# Fitting a minibinder to a bacterial SprT-like protein

One arginine stood out on the target, a bacterial SprT-like domain-containing protein. It sat in a loop, where the starting 80-residue minibinder surrounded it with acidic side chains, a tyrosine and a leucine.

Target sequence: MTQLQLPLFPTDTFKSIIKRIRRPAPQSPPDQLSNRALKDVWLRLRKRYFPGRPDIDEYQVVWSRRAQKRTLASCNIESKRVTVARELNYKEHFIWLEPLLFHEMCHAYLEDRISGKNGKIAWHGKEFKALEKLHPGSRRLDQWIKKGGWSSAVRSDRAKRAHIKRKLLTVR

Starting binder: NEEQEEELDELEERYEEYVEEFGEDFEEYLDMIDQLLDLLEDYGIIKGNPEFDATEDDFQEILDVIRQLFDKIIEEKAQQ

Backbone model:
Amino acid sequence: MTQLQLPLFPTDTFKSIIKRIRRPAPQSPPDQLSNRALKDVWLRLRKRYFPGRPDIDEYQVVWSRRAQKRTLASCNIESKRVTVARELNYKEHFIWLEPLLFHEMCHAYLEDRISGKNGKIAWHGKEFKALEKLHPGSRRLDQWIKKGGWSSAVRSDRAKRAHIKRKLLTVR
Amino acid sequence: NEEQEEELDELEERYEEYVEEFGEDFEEYLDMIDQLLDLLEDYGIIKGNPEFDATEDDFQEILDVIRQLFDKIIEEKAQQ
Repeated sequence: MTQLQLPLFPTDTFKSIIKRIRRPAPQSPPDQLSNRALKDVWLRLRKRYFPGRPDIDEYQVVWSRRAQKRTLASCNIESKRVTVARELNYKEHFIWLEPLLFHEMCHAYLEDRISGKNGKIAWHGKEFKALEKLHPGSRRLDQWIKKGGWSSAVRSDRAKRAHIKRKLLTVR
Repeated sequence: NEEQEEELDELEERYEEYVEEFGEDFEEYLDMIDQLLDLLEDYGIIKGNPEFDATEDDFQEILDVIRQLFDKIIEEKAQQ
């Protein structure tokens, strides 16, 4: 070493790791929908069910980048961000996107309407459940989850992505 | 191994929590964590491929850097 020891910061260590470690080019599963496709569903649901709340259109709606284990979707009211699990980004699951996004939209809607209650947030209380039932697909989504559909989707996504990565072994 | 899979699972869960909470404000740090998590996944799936030369020491270094990047997000958020 011909220089003074510089402090290591995690961003510098990150860059070193990325430059040093060789890896095959990453590949994605085919035929996935874009974030824009999710946003289009979100906007259609808002116009149909909550026409008086155009502010809900401001939410960013995206697929998760990483595997999800417990959560099909989430809604962050403070950051106005909705995330849908990448495990659902397969054609056989697209039927669930509308009722799932409607569920998250109910969180966005009620947050403006829920005043002053502190402490324990009952975000799935009676008012929420009544709103969620407005979408005809909500019951079918619940039944699909109860029958293990989500667990199967998680396993299927992991298997498909692992299969894609394992094909790289045939190069050598 | 099972211990390494459990550590990766824990970090992926924390990553999703941080993306939800810190989203666009810390996108650069979260992208770095995402790339490192991809490397850890690859280690578990394609270890032994001659085009992937990560070692056990690399695995541990990557885990440490991910944790340091998570800590950095918290530190910078506290300064805002």

That residue was the target's Arg66. Elsewhere, the binder's second and third helices covered a hydrophobic patch around target Phe14 and Ile17, and the loop between them ran alongside target Arg22 and Arg23.

All structures and outcomes here were computed, not measured, with each effect coming from a comparison of predicted interfaces. Every round edited the template, meaning the best binder so far.

## Round 1: E24D+M32Q+E51L

The binder's Glu24 hydrogen-bonded to target Gln60, and Met32 rested on target Thr11 and Phe14. Glu51 paired backbones with target Arg23 and formed a salt bridge with Arg172.

Compared with the template, this variant's predicted binding was judged far worse. No reliable bound arrangement emerged. Putting a polar glutamine against Phe14 may have hurt, but the three edits could not be separated.

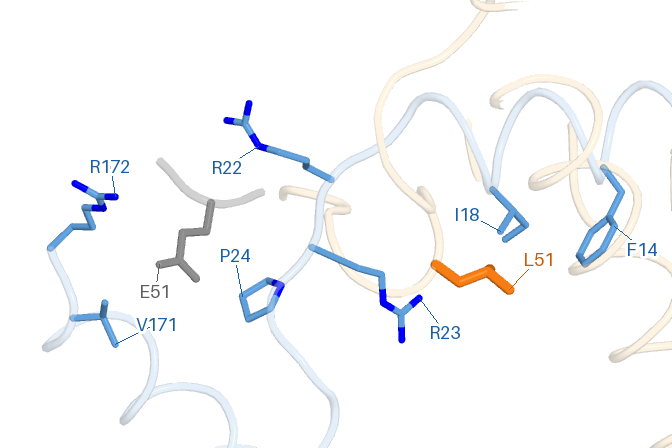
E51L overlaid on the template's pose near target Arg23 and Arg172, with the old side chain gray, the new one orange and target residues blue. Throughout, dashed lines are the polar contacts of just the one model drawn; the description keeps to bonds found in a majority of the models.

## Round 2: Y15D+I45A+F52L

The binder's Tyr15 lay against target Arg66, Ile45 against target Ala162, Lys165 and Arg166, and Phe52 against target Ile21 and Arg23.

The variant's predicted grip was far looser than before, and its position on the target was uncertain. Each edit shrank a side chain, so lost packing was a plausible cause.

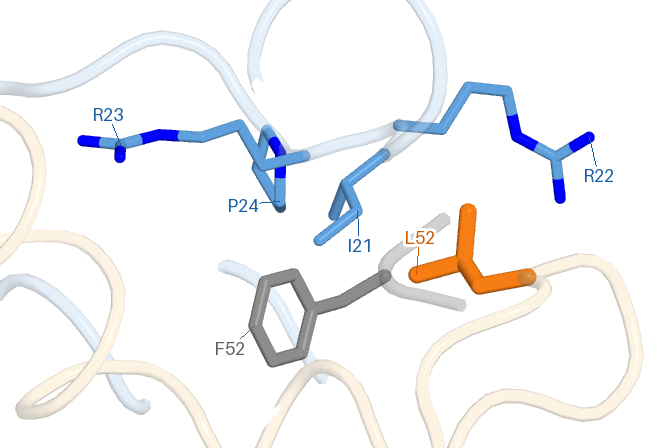
F52L overlaid on the template's pose, beside target Ile21 and Arg23.

## Round 3: L36W+L39D+I46L

In the binder's second helix, Leu36 touched target Phe14 and Ile17, Leu39 touched target Arg23, and Ile46 touched target Leu169.

According to the prediction, the variant bound far worse than the template, with no dependable placement. Tryptophan may have crowded the hydrophobic patch, or aspartate may have been costly to bury.

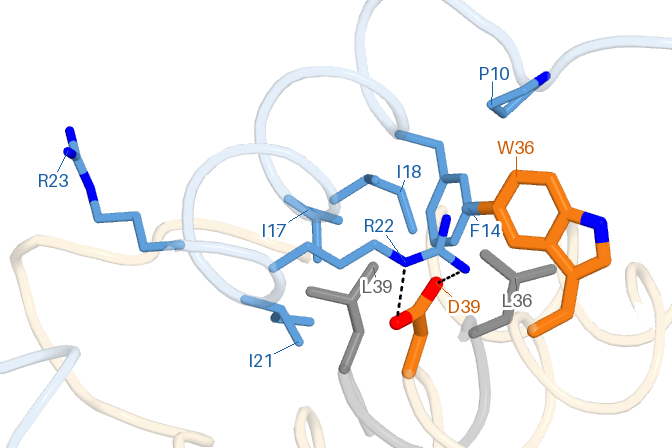
L39D and L36W near target Phe14, Ile17 and Arg23.

## Round 4: I45L

This edit swapped the binder's Ile45, which leaned on target Ala162, Lys165 and Arg166, for its isomer.

So here was the deal with I45L: it was predicted to bind about the same, and the template stayed. Leu45 only grazed target Lys165 and Leu169, and binder Glu16 lost contact with target Arg66. Snug packing at position 45 apparently mattered little.

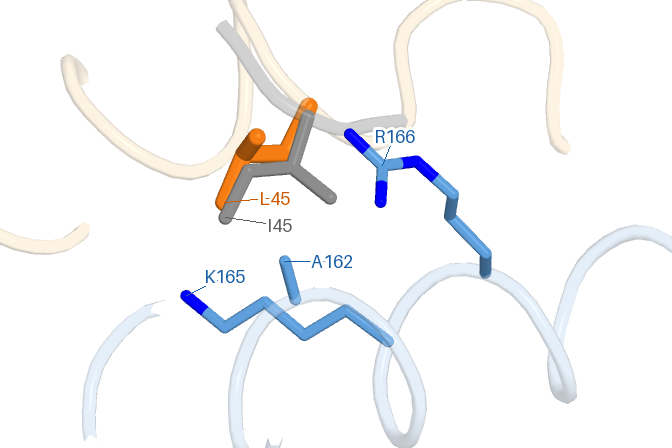
I45L beside target Ala162, Lys165 and Arg166.

## Round 5: D53S

Asp53, in the binder's loop, lay against target Arg22 and hydrogen-bonded to its backbone.

Built from the template, the D53S variant came out as the stronger predicted binder and replaced it. Ser53 kept the same contacts, suggesting that a small polar group was enough without the charge. Elsewhere, binder Leu39 reached target Ile21, Glu41 paired with target Arg86, and Glu51 met target Leu169. The gain may have come from this resettling.

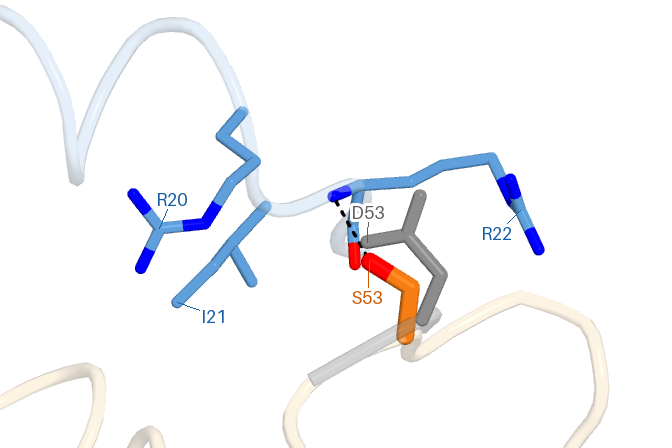
D53S beside target Arg20, Ile21 and Arg22.

## Round 6: E24Q

Glu24, at the end of the binder's first helix, now only brushed target Gln60. Glutamine kept its length and removed its charge.

Against the template, predicted binding was judged worse. Gln24 rested on target Ser79, while binder Pro50 lost a hydrogen bond to target Arg22 and Ser53 stopped packing against it. Neutralizing position 24 was evidently not enough to help.

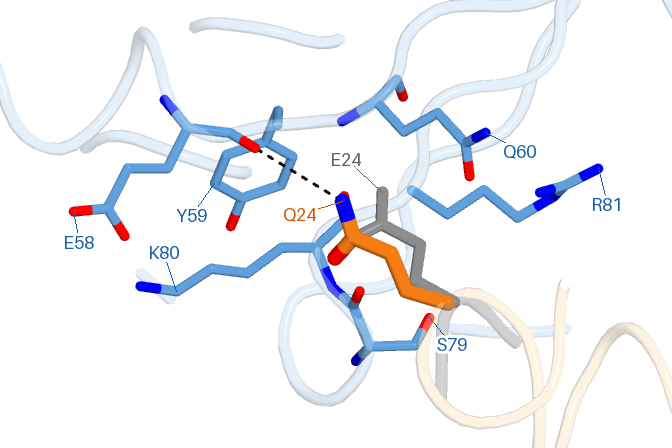
E24Q near target Gln60 and Ser79, with the old binder overlaid on the new pose.

## Round 7: E5R

Glu5, early in the binder's first helix, made only glancing contact with target Arg158.

The E5R variant's modelled grip was much looser than before. Arg5 placed a positive charge near Arg158, and the salt bridge from binder Asp9 to target Lys69 disappeared, among other contacts. Repulsion was the likely cause, since charges act even where side chains hardly meet.

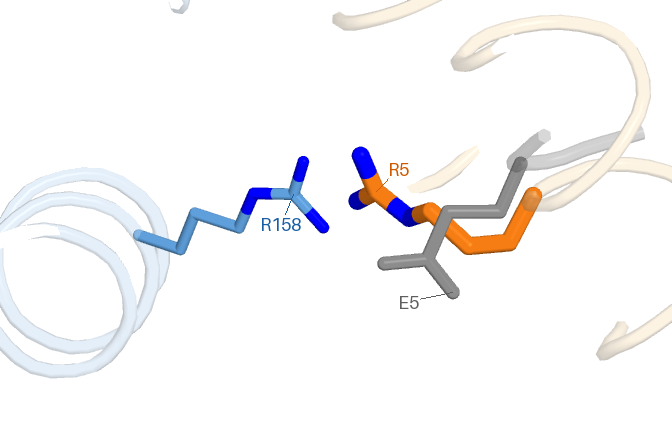
E5R beside target Arg158.

## Round 8: S53E

The binder's Ser53 nestled against target Arg22 and hydrogen-bonded to its backbone.

The prediction had S53E binding far worse than the template. Glu53 found no lasting contact, and binder Asp9 and Glu16 lost interactions too. Aspartate had managed the backbone bonds with the same charge, so glutamate's extra length was the likelier problem.

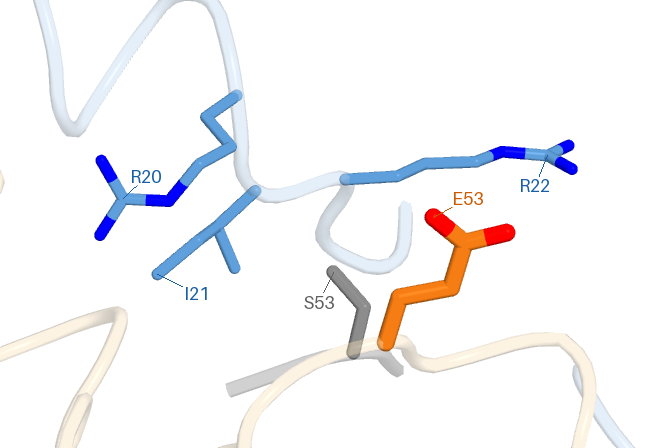
S53E beside target Arg20, Ile21 and Arg22.

## Round 9: E24N+L30F+D34S

The binder's Glu24 skimmed target Gln60, Leu30 had no regular partner, and Asp34 formed salt bridges with target Arg65 and Arg66.

Here the verdict was better predicted binding, and all three edits entered the template. Asn24 packed against target Gln60 and Arg81, hydrogen-bonding to Arg81 and to the backbone of Ser79 and Lys80. Ser34 lay against target Arg65 and hydrogen-bonded to Arg66, while Phe30 just grazed Arg65. Binder Glu27 gained a salt bridge to that same Arg65.

An amide can both donate and accept hydrogen bonds, which may explain asparagine's fit, though no edit could be credited alone.

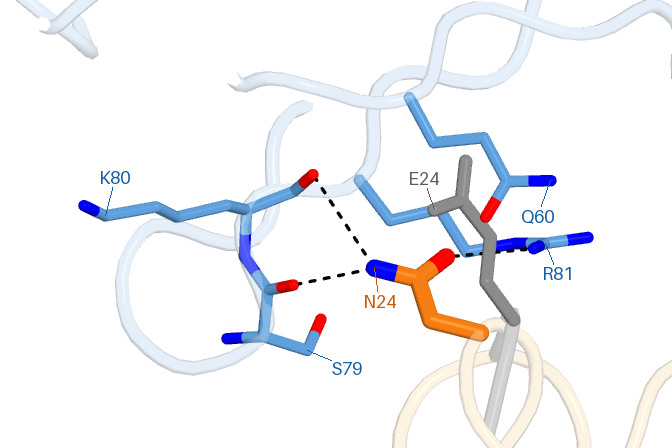
E24N among target Gln60, Ser79, Lys80 and Arg81, with the old binder overlaid on the new pose.

## Round 10: L37E

Leu37, in the binder's second helix, packed against target Arg66.

Made from the new template, L37E was by far the weaker predicted binder and had no convincing docked position. A glutamate can pair with arginine, but binder Glu12 and Asp38 were already nearby. Leucine probably supplied something they could not, a nonpolar surface for the arginine to lie on.

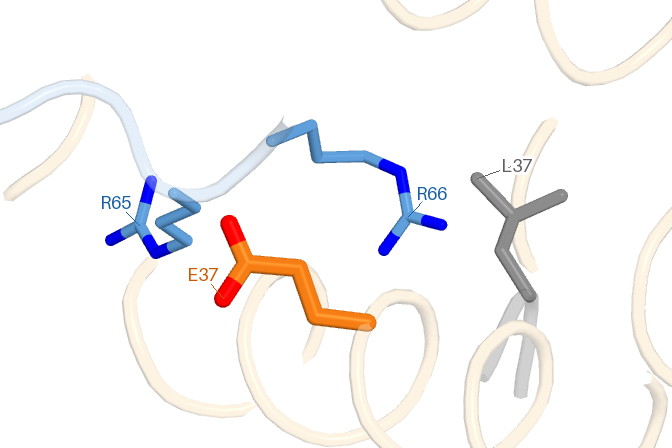
L37E overlaid on the template's pose, beside target Arg65 and Arg66.

## Round 11: I45E

By now the binder's Ile45 was only in light contact with target Lys165 and Leu169.

Set against the template, I45E was judged better in predicted binding and was carried forward. Glu45 formed a salt bridge with Lys165, and binder Leu36 gained packing on target Ile17. Where leucine had made no difference, an acid seemed to turn a loose contact into a useful charge pair.

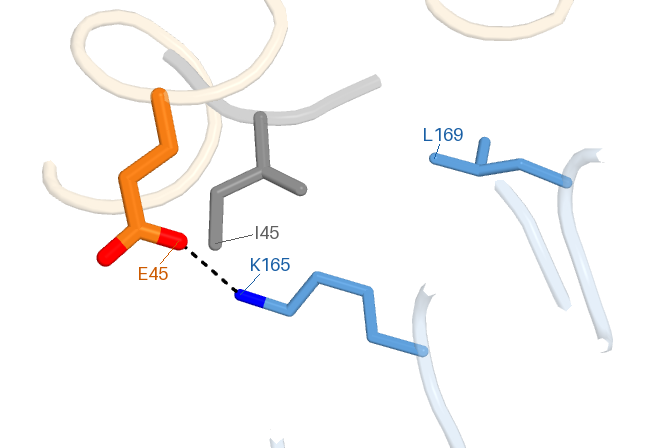
I45E beside target Lys165 and Leu169.

## Round 12: L69F

Leu69, in the binder's third helix, sat on target Pro10.

The variant's computed grip was neither tighter nor looser, so Leu69 stayed. Phe69 reached target Leu6, Phe9 and Phe14, and binder Glu28 and Tyr29 gained contacts. However, binder Gln35 came off target Phe14 and Gln68 came off Pro10. The gains and losses may have cancelled.

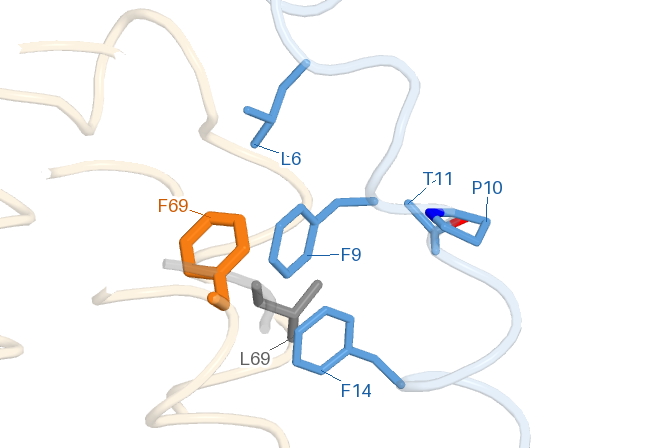
L69F among target Leu6, Phe9, Pro10 and Phe14.

## Round 13: E20D+N24D

The binder's Glu20 hydrogen-bonded to target Ser74 and, through its backbone, to Asn76 and Ser79. Asn24 bonded to target Arg81 and the backbone of Ser79 and Lys80.

According to the prediction, the pair bound far worse than the template. Asp20 traded Ser74 for closer contact with Asn76. Asp24 gained a salt bridge to Arg81 and a hydrogen bond to target Gln60, but lost the backbone bonds. Aspartate cannot donate to a backbone carbonyl, which may have outweighed those gains.

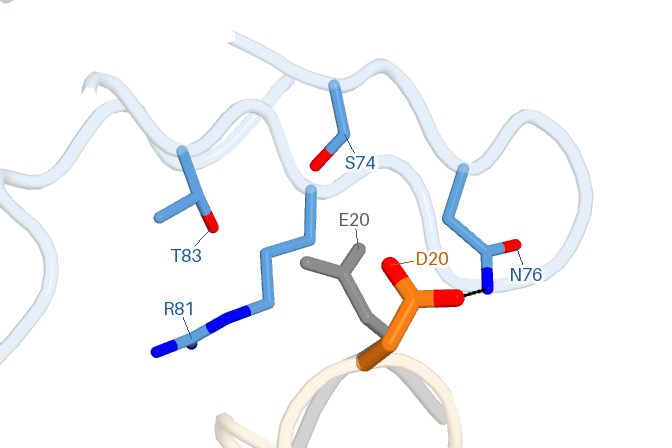
E20D near target Ser74, Asn76 and Arg81.

## Round 14: N24E+E51D

The binder's Asn24 was again edited out of its niche among target Gln60, Ser79, Lys80 and Arg81. Glu51 lay against target Arg172.

The upshot was far worse predicted binding. Glu24 hardly reached Ser79, and binder Tyr15, Glu16 and Glu20 lost hydrogen bonds. Asp51 paired backbones with target Arg23 and touched Pro24. Losing the asparagine's network looked the likelier cause, although it was not tested alone.

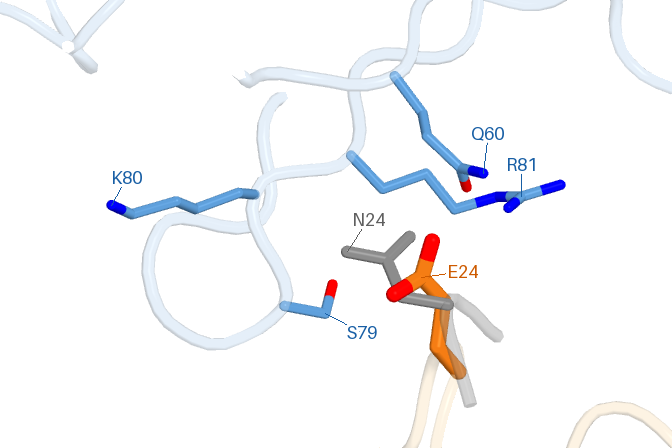
N24E near target Gln60, Ser79, Lys80 and Arg81.

## Round 15: E20D+E51A

The binder's Glu20 hydrogen-bonded to target Ser74, Asn76 and Ser79, and Glu51 rested on target Arg172.

Built from the template, this variant was the stronger predicted binder and became the new template. Asp20 kept its backbone bonds and added packing and a hydrogen bond with Asn76. Ala51 paired backbones with target Arg23 and touched Pro24, which needed no long side chain. Either edit might have driven the gain, but E20D's presence here pointed to N24D as the trouble in round 13.

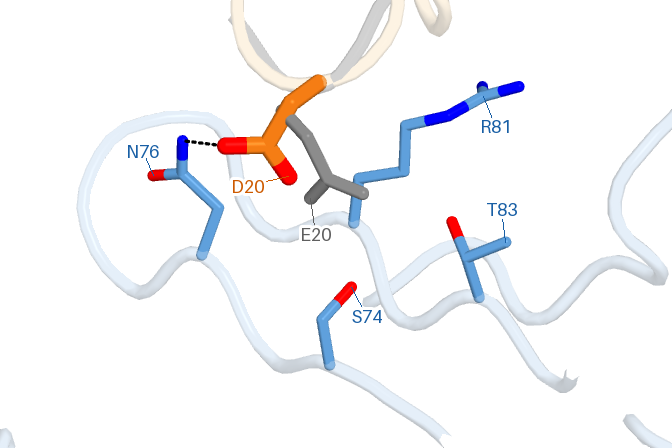
E20D beside target Ser74 and Asn76.

## Round 16: S34Y+E61Q

The binder's Ser34 sat against target Arg65 and hydrogen-bonded to Arg66. Glu61, in the third helix, touched target Ile17 and formed a salt bridge with Arg20.

Predicted binding was judged far worse than the template's, and no trustworthy complex formed. Tyrosine may have been too bulky for the arginine loop, and glutamine could not keep the salt bridge.

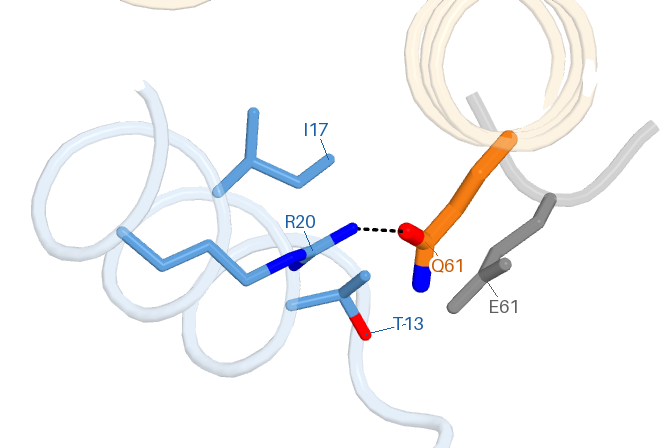
E61Q near target Thr13, Ile17 and Arg20.

## Round 17: L37E+A54L+E61Q

The binder's Leu37 supported target Arg66, Ala54 touched target Ile21, and Glu61 met target Ile17 and Arg20.

The variant's expected grip was far looser than before, with its placement unresolved. L37E had been very damaging alone, so this said little about the other two edits.

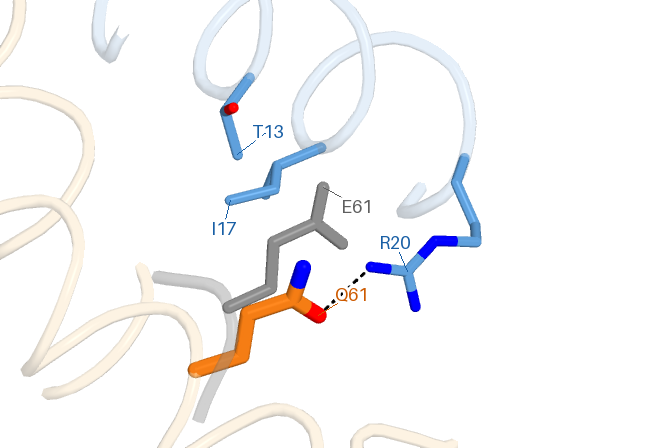
E61Q with target Ile17 and Arg20.

## Round 18: Y15E+L37E+E41Q

The binder's Tyr15 hydrogen-bonded to target Arg65 and, like Leu37, packed against Arg66. Glu41 only brushed Arg66.

The prediction put this variant far below the template in binding, without a credible bound structure. L37E could have explained that by itself, though Y15E also took a packing surface from the same arginine.

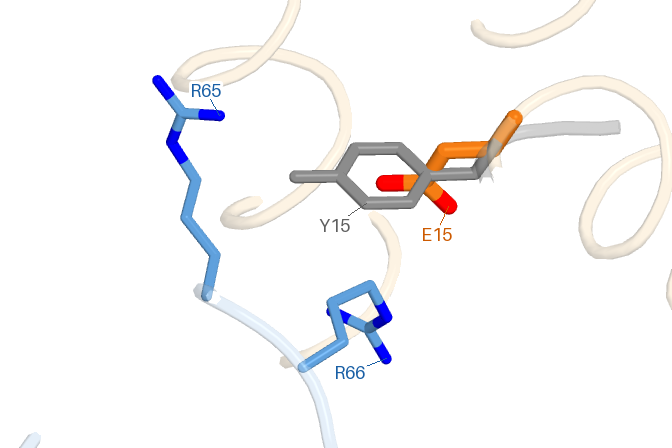
Y15E overlaid on the template's pose, beside target Arg65 and Arg66.

## The best design

The best design came from round 15 and carried E20D+E24N+L30F+D34S+I45E+E51A+D53S. It was predicted to bind far better than the starting binder, with a confidently modelled interface.

Final binder: NEEQEEELDELEERYEEYVDEFGNDFEEYFDMISQLLDLLEDYGEIKGNPAFSATEDDFQEILDVIRQLFDKIIEEKAQQ

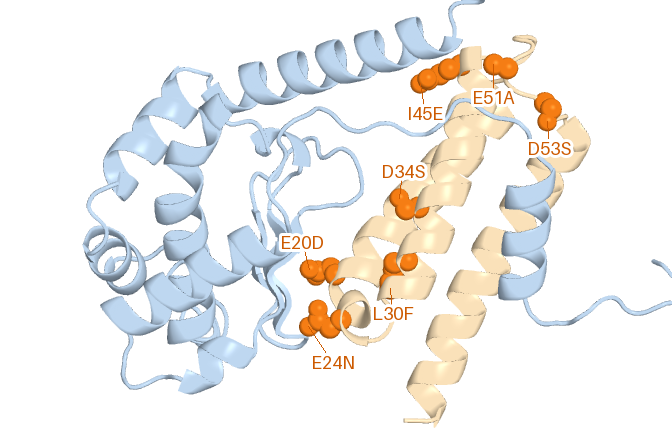
The final complex, with the target pale blue, the binder pale orange and the side chains that differ from the start as orange spheres.

## What this target wants

Around target Arg65 and Arg66, the predictions favored both charge and packing. The binder's Glu12, Glu27 and Asp38 supplied salt bridges, Tyr15 and Leu37 supplied surface, and a small Ser34 hydrogen-bonded. Leu37 had the clearest support.

Target backbone suited short side chains. The predictions favored asparagine at binder position 24, facing target Ser79 to Arg81, and serine at 53, facing target Arg22. Asp20 and Ala51 were favored as a pair.

The target's hydrophobic patch, from Pro10 to Ile21, stayed covered by the binder's Met32, Leu36, Ala54, Ile62, Val65 and Leu69, though most were never tested singly. Acids suited the surrounding positive charges, with binder Asp58 and Glu61 meeting target Arg20, and Asp42 and Glu45 meeting target Lys165.

The predictions argued against arginine at binder position 5, glutamate at 37 or 53, and, less directly, an acid in place of Asn24. On this basic target, they favored adding negative charge where it replaced a loose contact, while preserving close packing and hydrogen bonds to the backbone.